The target was the thiamine biosynthesis protein ThiS from Methanobacterium.

Target sequence: MEMKINIKGQETKDLKINSSSVKDVLQELDINSTEVVVKKDGIIIHEDHILNNEDEITVIKVVFGG

Starting antibody Fv, numbered sequentially along each chain: VH: QVQLVQSGAEVKKPGASVKVSCKASGYSFTVFIISWVRQAPGQGLEWMGWIDPGSGNTNYAQKLQGRVTMTTDTSTSTAYMELRSLRSDDTAVYYCARSFVLFPTRLSLWGRGTLVTVSS VL: DIQMTQSPSSVSASVGDRVTITCRASQGIYIALAWYQQKPGKAPKLLIYAASYLKSGVPSRFSGSGSGTDFTLTISSLQPEDFATYYCQQYYGDSATFGGGTKVEIK

Structure prediction before any mutation:
């Protein structure tokens, strides 16, 4: 699957990935779903959401307290 | 299949330079940062710095500023670390490791290490 | 500079024992704390990140806890393959600092 990933303050990156759920995509990026918020089309999506080829997501780091 | 393959062991004299390579495979090279970490014999781990292959940005440990250069070749998915003006206390195993750009110093995948020996 | 103080420097234990290793940061790092395992002649391996989350494939006998400045790694029932040196490491900022390591030896 080929998709796009946006990270705050960086250029959109192209990503070649073997998974389709948000949770599994994040695991291929070495991220636990609890560490981030994922958006697609401006809407927060759940870790079980299924991504399709050419989808674009934005990954936002959960701010640590204090 | 996701792996980092490092170049072979090197023996150098004081004052020389060494350039260690780290070839990435099985993942999107420009999505991950490459750090370099060294370990002197019988000692702990010392972070040397990182390079972002996507931007070319680097961040070096202050102790090594001026002696280290980190580069990448995205066409071969290879990172390089060059350490100049070698001293005997630079004798160490040099590791490359990757991290996702959101957590630039969380080192999830490591190469097997490259022994660099600096002796007269 | 965030200093990481790890203790004990070594521990000798029997198979089946509970082993606890502590790590203290010189300033608050919230949960930006990783634990690595290193066996002789091998590269370090990430075990735990965000203080308490196990990396995929890590046995459930490993657990981590803590936040702020005080962190622990626990092996609930030590196995022969757990003979290794363990390192904590902060990843709070753009630079990394490792603890001094704890060598776990099987009696």
């Amino acid at each position: 699957m080929e998709m796009k990933i946006n990270i705050k303050g960086q250029e959109t990156k192209d990503l070649k990935i073997n998974s389709s759920s948000v949770k599994d995509v994040l695991q291929e990026l070495d991220i636990n779903s609890t560490e981030v918020v994922v958006k697609k089309d401006g809407i927060i999506i759940h870790e079980d959401h299924i991504l399709n080829n050419e989808d674009e997501i934005t990954v936002i780091k959960v701010v640590f307290g204090g | 299949q996701v792996q980092l393959v490092q170049s072979g062991a090197e023996v150098k004299k004081p004052g020389a330079s060494v350039k260690v390579s780290c070839k990435a495979s099985g993942y999107s090279f420009t999505v991950f940062i490459i750090s370099w970490v060294r370990q002197a014999p019988g000692q702990g781990l010392e972070w040397m710095g990182w390079i972002d292959p996507g931007s070319g940005n680097t961040n070096y440990a202050q102790k090594l500023q001026g002696r280290v250069t980190m580069t990448t070749d995205t066409s071969t998915s290879t990172a390089y670390m060059e350490l100049r003006s070698l001293r005997s206390d630079d004798t160490a195993v040099y590791y490359c490791a990757r991290s996702f750009v959101l957590f630039p110093t969380r080192l999830s995948l490591w190469g097997r290490g490259t022994l660099v020996t600096v002796s007269s | 500079d965030i200093q990481m103080t790890q203790s004990p420097s070594s521990v000798s234990a029997s198979v089946g024992d509970r082993v606890t290793i502590t790590c203290r940061a010189s300033q608050g790092i919230y949960i930006a704390l990783a634990w690595y395992q290193q066996k002789p002649g091998k590269a370090p391996k990430l075990l735990i990140y965000a203080a308490s989350y196990l990396k995929s494939g890590v046995p459930s006998r490993f657990s981590g806890s803590g936040s702020g400045t005080d962190f622990t790694l626990t092996i609930s029932s030590l196995q022969p393959e757990d003979f290794a040196t363990y390192y904590c490491q902060q990843y709070y900022g753009d630079s990394a600092t490792f603890g001094g390591g704890t060598k776990v030896e099987i009696k």

All structures and binding effects described here were predicted by computation, not measured in the laboratory.

## Design 1

Heavy-chain F100V + light-chain I31V changed a phenylalanine lying against the target's Ile7, Leu29 and Ile31, and an isoleucine with no steady contact. Predicted binding came out about equal to that of the starting template, which was kept. Val100 touched only the target's Asp30, while Val31 reached its Phe64, perhaps offsetting the lost hydrophobic packing.

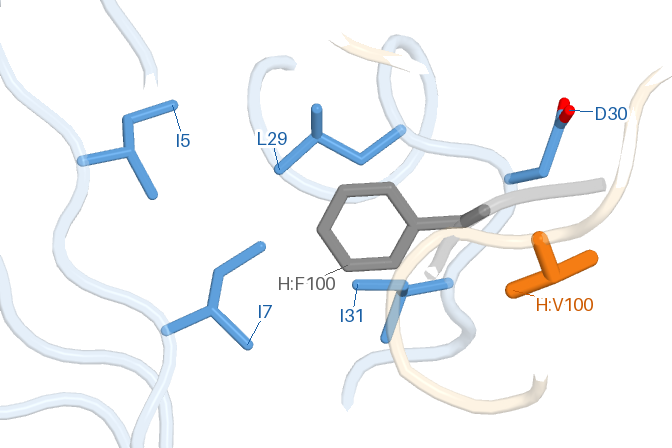
Heavy-chain F100V near target Ile7, Leu29, Asp30 and Ile31, with the old side chain gray, the new one orange and target residues blue. These views use one predicted model apiece and draw its polar contacts as dashes; the text follows the consensus of the predictions, so the two can differ.

## Design 2

In heavy-chain L102M + R106A, the leucine had touched the target's Ile7 and Lys61, and the arginine had bonded to its Asp30 backbone and Glu35. The variant was expected to bind far more weakly than the template. No reliable pose emerged. Losing the salt bridge to Glu35 was a plausible cause, though methionine may have contributed.

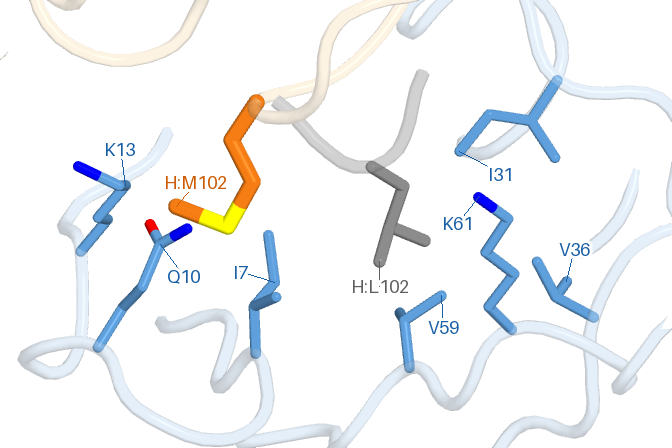
Heavy-chain L102M, laid onto the template's pose, near target Ile7, Val59 and Lys61.

## Design 3

Heavy-chain F100W + light-chain K55F enlarged the ring at the hydrophobic patch and removed a salt bridge to the target's Asp30. Per the model, this probably impaired recognition. The complex could not be placed with confidence, so crowding and lost charge pairing remained guesses.

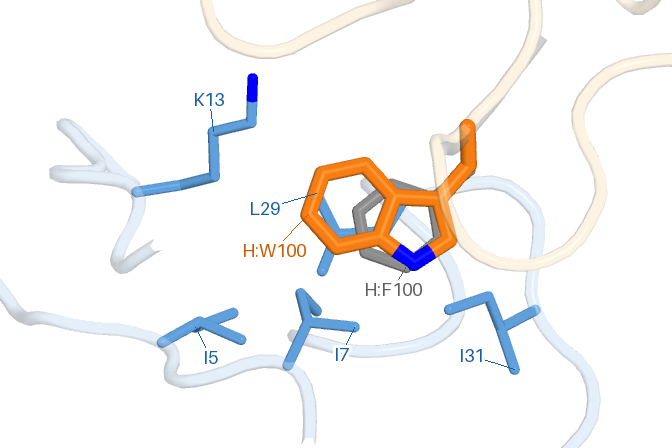
Heavy-chain F100W near target Ile5, Ile7, Leu29 and Ile31.

## Design 4

Heavy-chain S28F + R98H replaced a serine hydrogen-bonded to the target's Lys16 backbone and an arginine paired with its Asp30. Set against the template, this was a weaker predicted binder. Neither new residue held a contact, and added packing of heavy-chain Phe100 on target Ile5 apparently could not make up for the missing polar bonds.

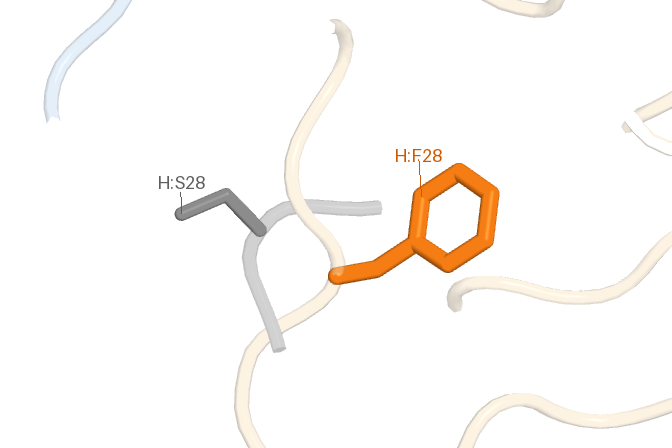
Heavy-chain S28F, with the old binder laid onto the new pose and no target residue close enough to draw.

## Design 5

Heavy-chain T30L changed a residue whose backbone hydrogen-bonded to the target's Lys13. The computed outcome was a wash, and the template stayed. Leucine kept that bond, which needs no particular side chain, and heavy-chain Phe100 again reached target Ile5.

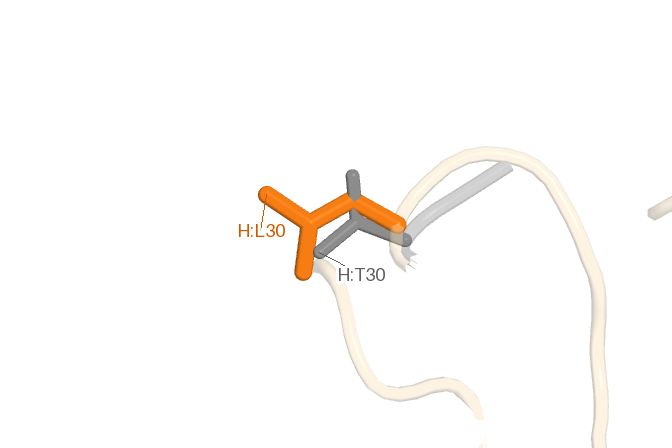
Heavy-chain T30L, with no target residue close enough to draw.

## Design 6

Heavy-chain F32D put a carboxylate where a ring had rested on the target's Leu29. Modelled binding moved downward. Asp32 found no steady partner, and heavy-chain Ser108 lost its hold on target Asp30. A negative charge was probably ill suited to a leucine flanked by the target's Glu28 and Asp30.

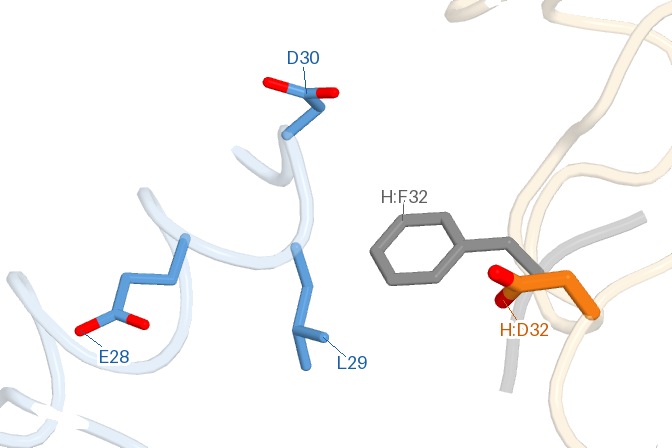
Heavy-chain F32D near target Glu28, Leu29 and Asp30.

## Design 7

Light-chain Y30Q replaced a tyrosine lying along the target's C-terminal Phe64, Gly65 and Gly66. Predicted binding came out stronger, and this became the template. Gln30 only grazed Phe64, so the contacts did not explain the gain, though they suggested that packing against this tail was dispensable.

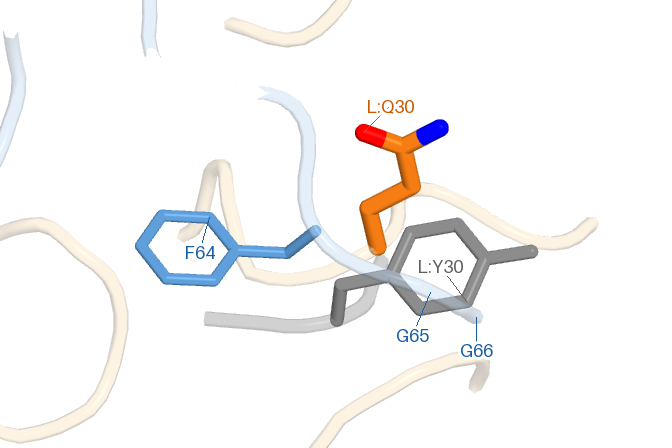
Light-chain Y30Q near target Phe64, Gly65 and Gly66.

## Design 8

Heavy-chain S28T + R106E altered the serine bonded to the target's Lys16 backbone and reversed the charge facing its Asp30 and Glu35. The variant was expected to bind far more weakly than the template. It had no dependable pose. Repulsion between carboxylates seemed likelier than harm from the conservative threonine, but neither was tested alone.

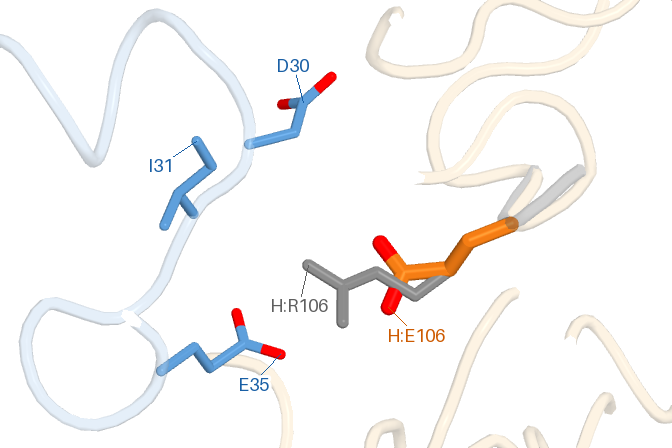
Heavy-chain R106E, laid onto the template's pose, near target Asp30, Ile31 and Glu35.

## Design 9

Heavy-chain S28Q + F100Y revisited the bond to the target's Lys16 and the ring against its Ile5, Ile7, Leu29 and Ile31. Per the model, recognition was probably left intact, and the template was retained. Tyr100 lost steady contact, perhaps because its hydroxyl disfavored the nonpolar patch. Possibly in compensation, Gln28 kept the backbone bond while packing on target Leu15 and Lys16, and heavy-chain Ser55 met target Glu11.

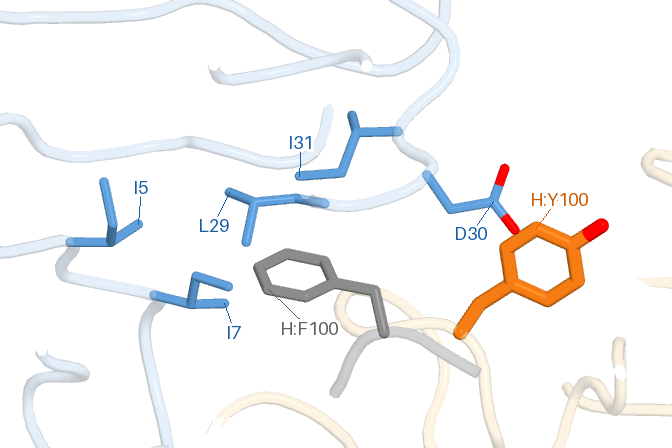
Heavy-chain F100Y near target Ile5, Ile7, Leu29 and Ile31.

## Design 10

Heavy-chain F32S + light-chain Y49F removed the ring on the target's Leu29 and a hydroxyl bonded to its Asn32. This was a far weaker predicted binder than the template. Ser32 made no lasting contact, while Phe49 still lay against target Asn32 and Glu35 without the hydrogen bond. Given design 6, uncovering Leu29 probably accounted for part of the loss.

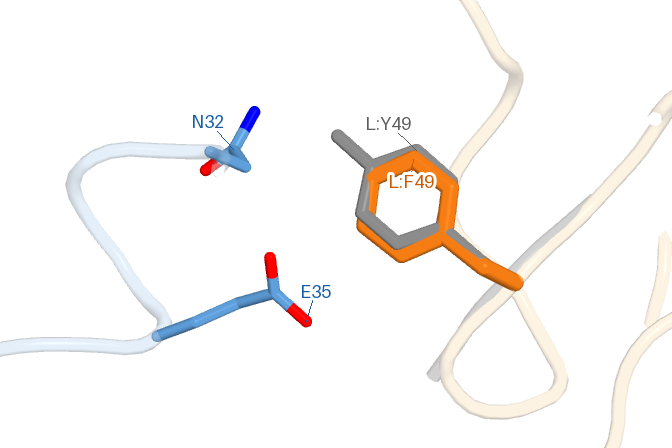
Light-chain Y49F near target Asn32 and Glu35.

## Design 11

Heavy-chain G54S + V101P changed residues that only brushed the target's Lys13 and Ile7, respectively. The computed outcome was a gain, and both mutations entered the template. Ser54 hydrogen-bonded to Lys13, Pro101 settled against Ile7, and light-chain Tyr53 gained packing on target Asn32. The new bond, a loop stiffened by proline, or both could have helped.

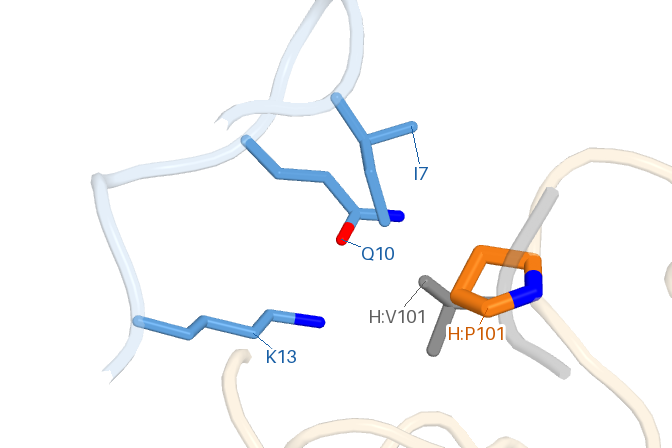
Heavy-chain V101P near target Ile7, Gln10 and Lys13.

## Design 12

In heavy-chain R106N + light-chain Y53L, the arginine had bridged the target's Asp30 and Glu35, and the tyrosine had touched its Asn32 and hydrogen-bonded to its Thr34. Modelled binding moved sharply downward. Asn106 scarcely reached Asp30, Leu53 kept only the Asn32 packing, and neighboring contacts shifted. Every replacement of Arg106 had accompanied a large loss, which implicated its long, charged side chain, although each came with a second mutation.

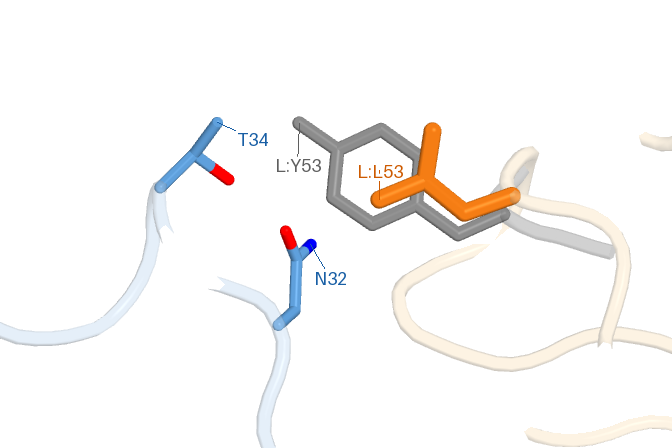
Light-chain Y53L near target Asn32 and Thr34.

## Design 13

Heavy-chain F32Y + L102I modified the ring on the target's Leu29 and the leucine against its Ile7, Val59 and Lys61. Predicted binding came out weaker than for the template. Ile102 added contacts with target Ile31 and Ile60, but Tyr32 hardly touched Leu29, and heavy-chain Ser28, Arg98 and Pro101 lost interactions. The extra hydroxyl or the altered branching may have shifted the whole fit.

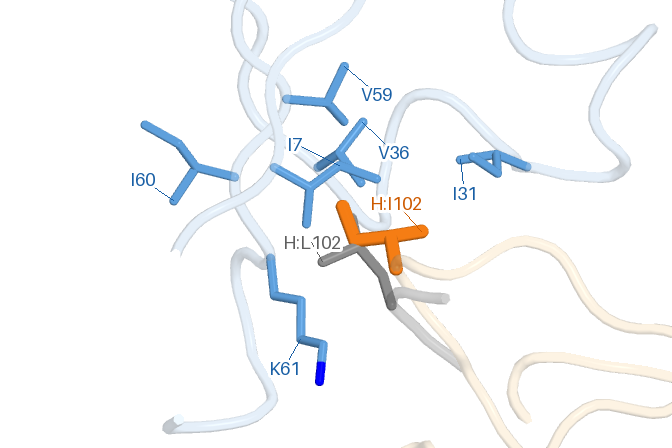
Heavy-chain L102I near target Ile7, Ile31, Val59, Ile60 and Lys61.

## Design 14

Heavy-chain T30L + V31F enlarged two residues that met the target's Lys13, through a backbone bond and packing respectively. The variant was expected to bind far more weakly than the template. Phe31 reached target Ile5, Lys13 and Leu29, with a backbone bond to Lys13, but Leu30 lost its own bond, as did heavy-chain Ser28. Since T30L alone had been neutral earlier, the bulky ring probably displaced the loop.

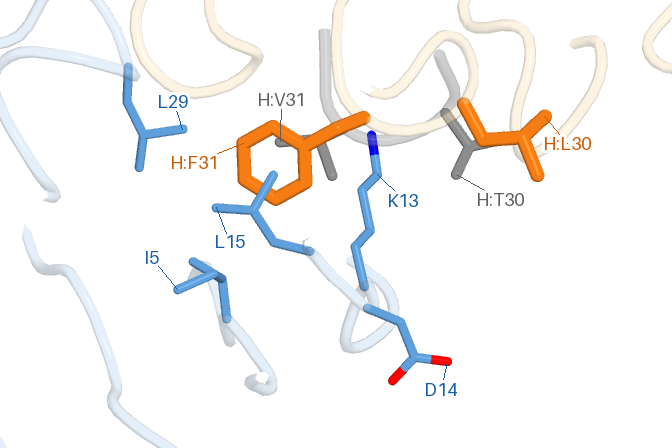
Heavy-chain T30L + V31F near target Ile5, Lys13, Leu15 and Leu29.

## Design 15

Heavy-chain S54A + P101D replaced the serine bonded to the target's Lys13 and the proline on its Ile7. Per the model, this probably impaired recognition. Asp101 still touched Ile7, hydrogen-bonded to target Gln10 and formed a salt bridge with Lys13. Those gains apparently did not repay the loss of the serine's bond, the proline's rigidity or the packing of heavy-chain Leu102 on target Val59.

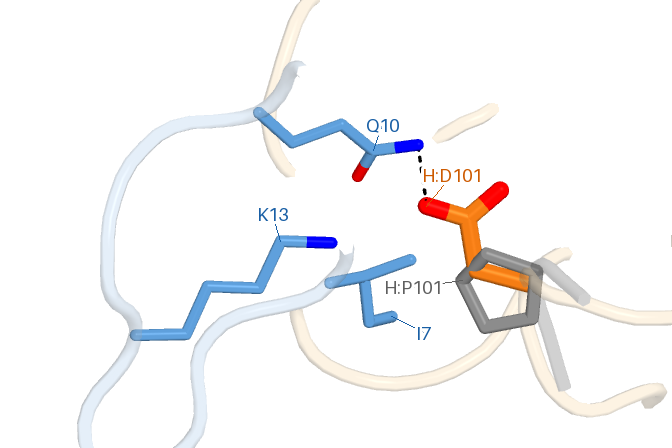
Heavy-chain P101D near target Ile7, Gln10 and Lys13.

## Design 16

Heavy-chain L102T + F103L shrank the residues covering the target's Ile7, Val59, Lys61 and Glu35. Set against the template, this was a far weaker predicted binder. Thr102 left Ile7 and traded the backbone bond to Lys61 for one to the Val59 backbone, while Leu103 kept the phenylalanine's partners. Reduced hydrophobic burial was a likely cause, along with lost hydrogen bonds from heavy-chain Ser28 and light-chain Tyr53.

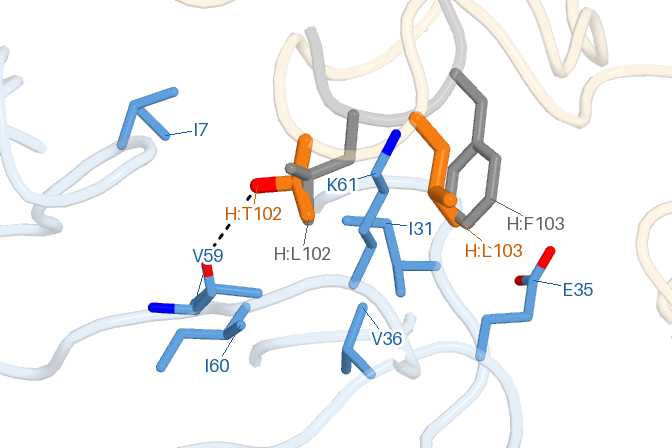
Heavy-chain L102T + F103L near target Ile7, Glu35, Val59 and Lys61.

## Design 17

Heavy-chain S28L + T30Y changed residues that hydrogen-bonded to the target's Lys16 and Lys13, respectively. The computed outcome was a loss. Leu28 lay against target Leu15 and Lys16, but both bonds disappeared, and heavy-chain Val31 left Lys13. Packing seemed a poor substitute for hydrogen bonding along this strand.

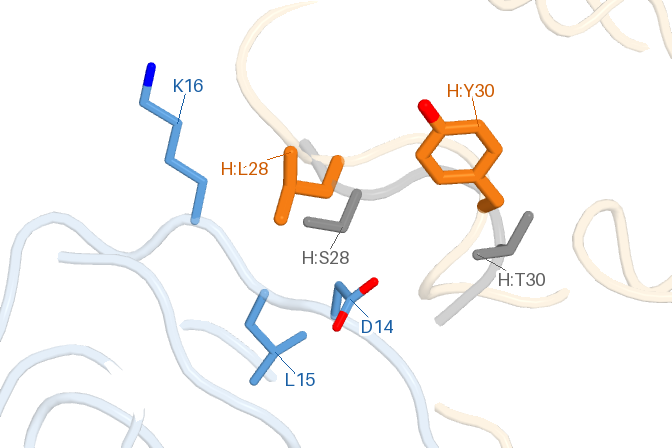
Heavy-chain S28L + T30Y near target Asp14, Leu15 and Lys16.

## Design 18

Heavy-chain T30L + light-chain Y49Q changed the threonine whose backbone held the target's Lys13 and a framework tyrosine resting on its Asn32 and Glu35. Modelled binding moved upward, and both mutations were kept. Leu30 preserved the backbone bond, Gln49 hydrogen-bonded to Glu35, and light-chain Tyr53 switched its hydrogen bond from target Thr34 to Asn32. T30L had been neutral on an earlier template, so the amide's fit to this polar patch was the likelier explanation.

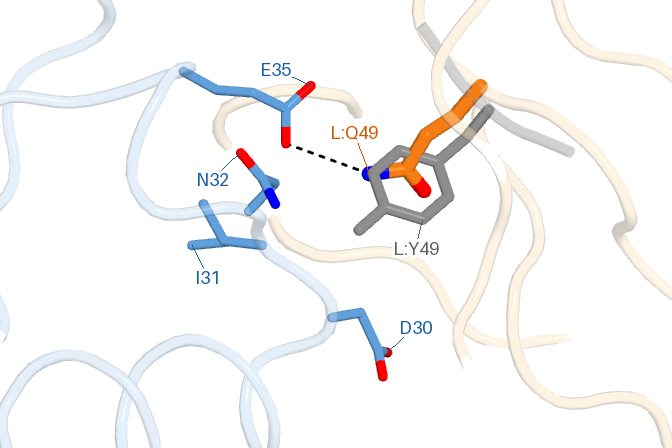
Light-chain Y49Q near target Asn32 and Glu35.

## What the target wanted

Design 18 was the best overall, carrying heavy-chain T30L + G54S + V101P and light-chain Y30Q + Y49Q. It had a confidently modelled interface and was predicted to bind far better than the start.

Final sequence: VH: QVQLVQSGAEVKKPGASVKVSCKASGYSFLVFIISWVRQAPGQGLEWMGWIDPSSGNTNYAQKLQGRVTMTTDTSTSTAYMELRSLRSDDTAVYYCARSFPLFPTRLSLWGRGTLVTVSS VL: DIQMTQSPSSVSASVGDRVTITCRASQGIQIALAWYQQKPGKAPKLLIQAASYLKSGVPSRFSGSGSGTDFTLTISSLQPEDFATYYCQQYYGDSATFGGGTKVEIK

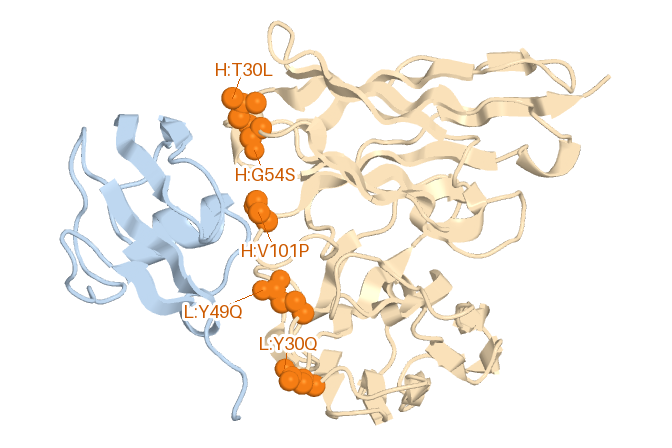
The final complex, with the target pale blue, the binder pale orange and side chains that differ from the start as orange spheres.

The predictions favored positive charge at the target's Asp30 and Glu35, supplied by heavy-chain Arg98 and Arg106, with neutral hydrogen-bonding groups at light-chain Gln49 and Tyr53 facing target Glu35 and Asn32. For the surface formed by the target's Ile5, Ile7, Leu29, Ile31, Val59 and Lys61, they favored nonpolar heavy-chain residues: Phe32, Phe100, Pro101, Leu102 and Phe103. Position 100 had some latitude, accepting valine or tyrosine in paired mutations.

Along the target's Lys13 to Lys16 strand, the preferred heavy-chain pattern was serine or glutamine at 28, an intact backbone bond at 30, a compact residue at 31 and serine at 54. Against the target's tail, light-chain glutamine at 30 was preferred to tyrosine.

The predictions argued against replacing heavy-chain Arg106, making Phe32 polar, shrinking Leu102 and Phe103 together, or adding bulk that cost hydrogen bonds to the strand. Extra contacts at one residue often came with losses elsewhere.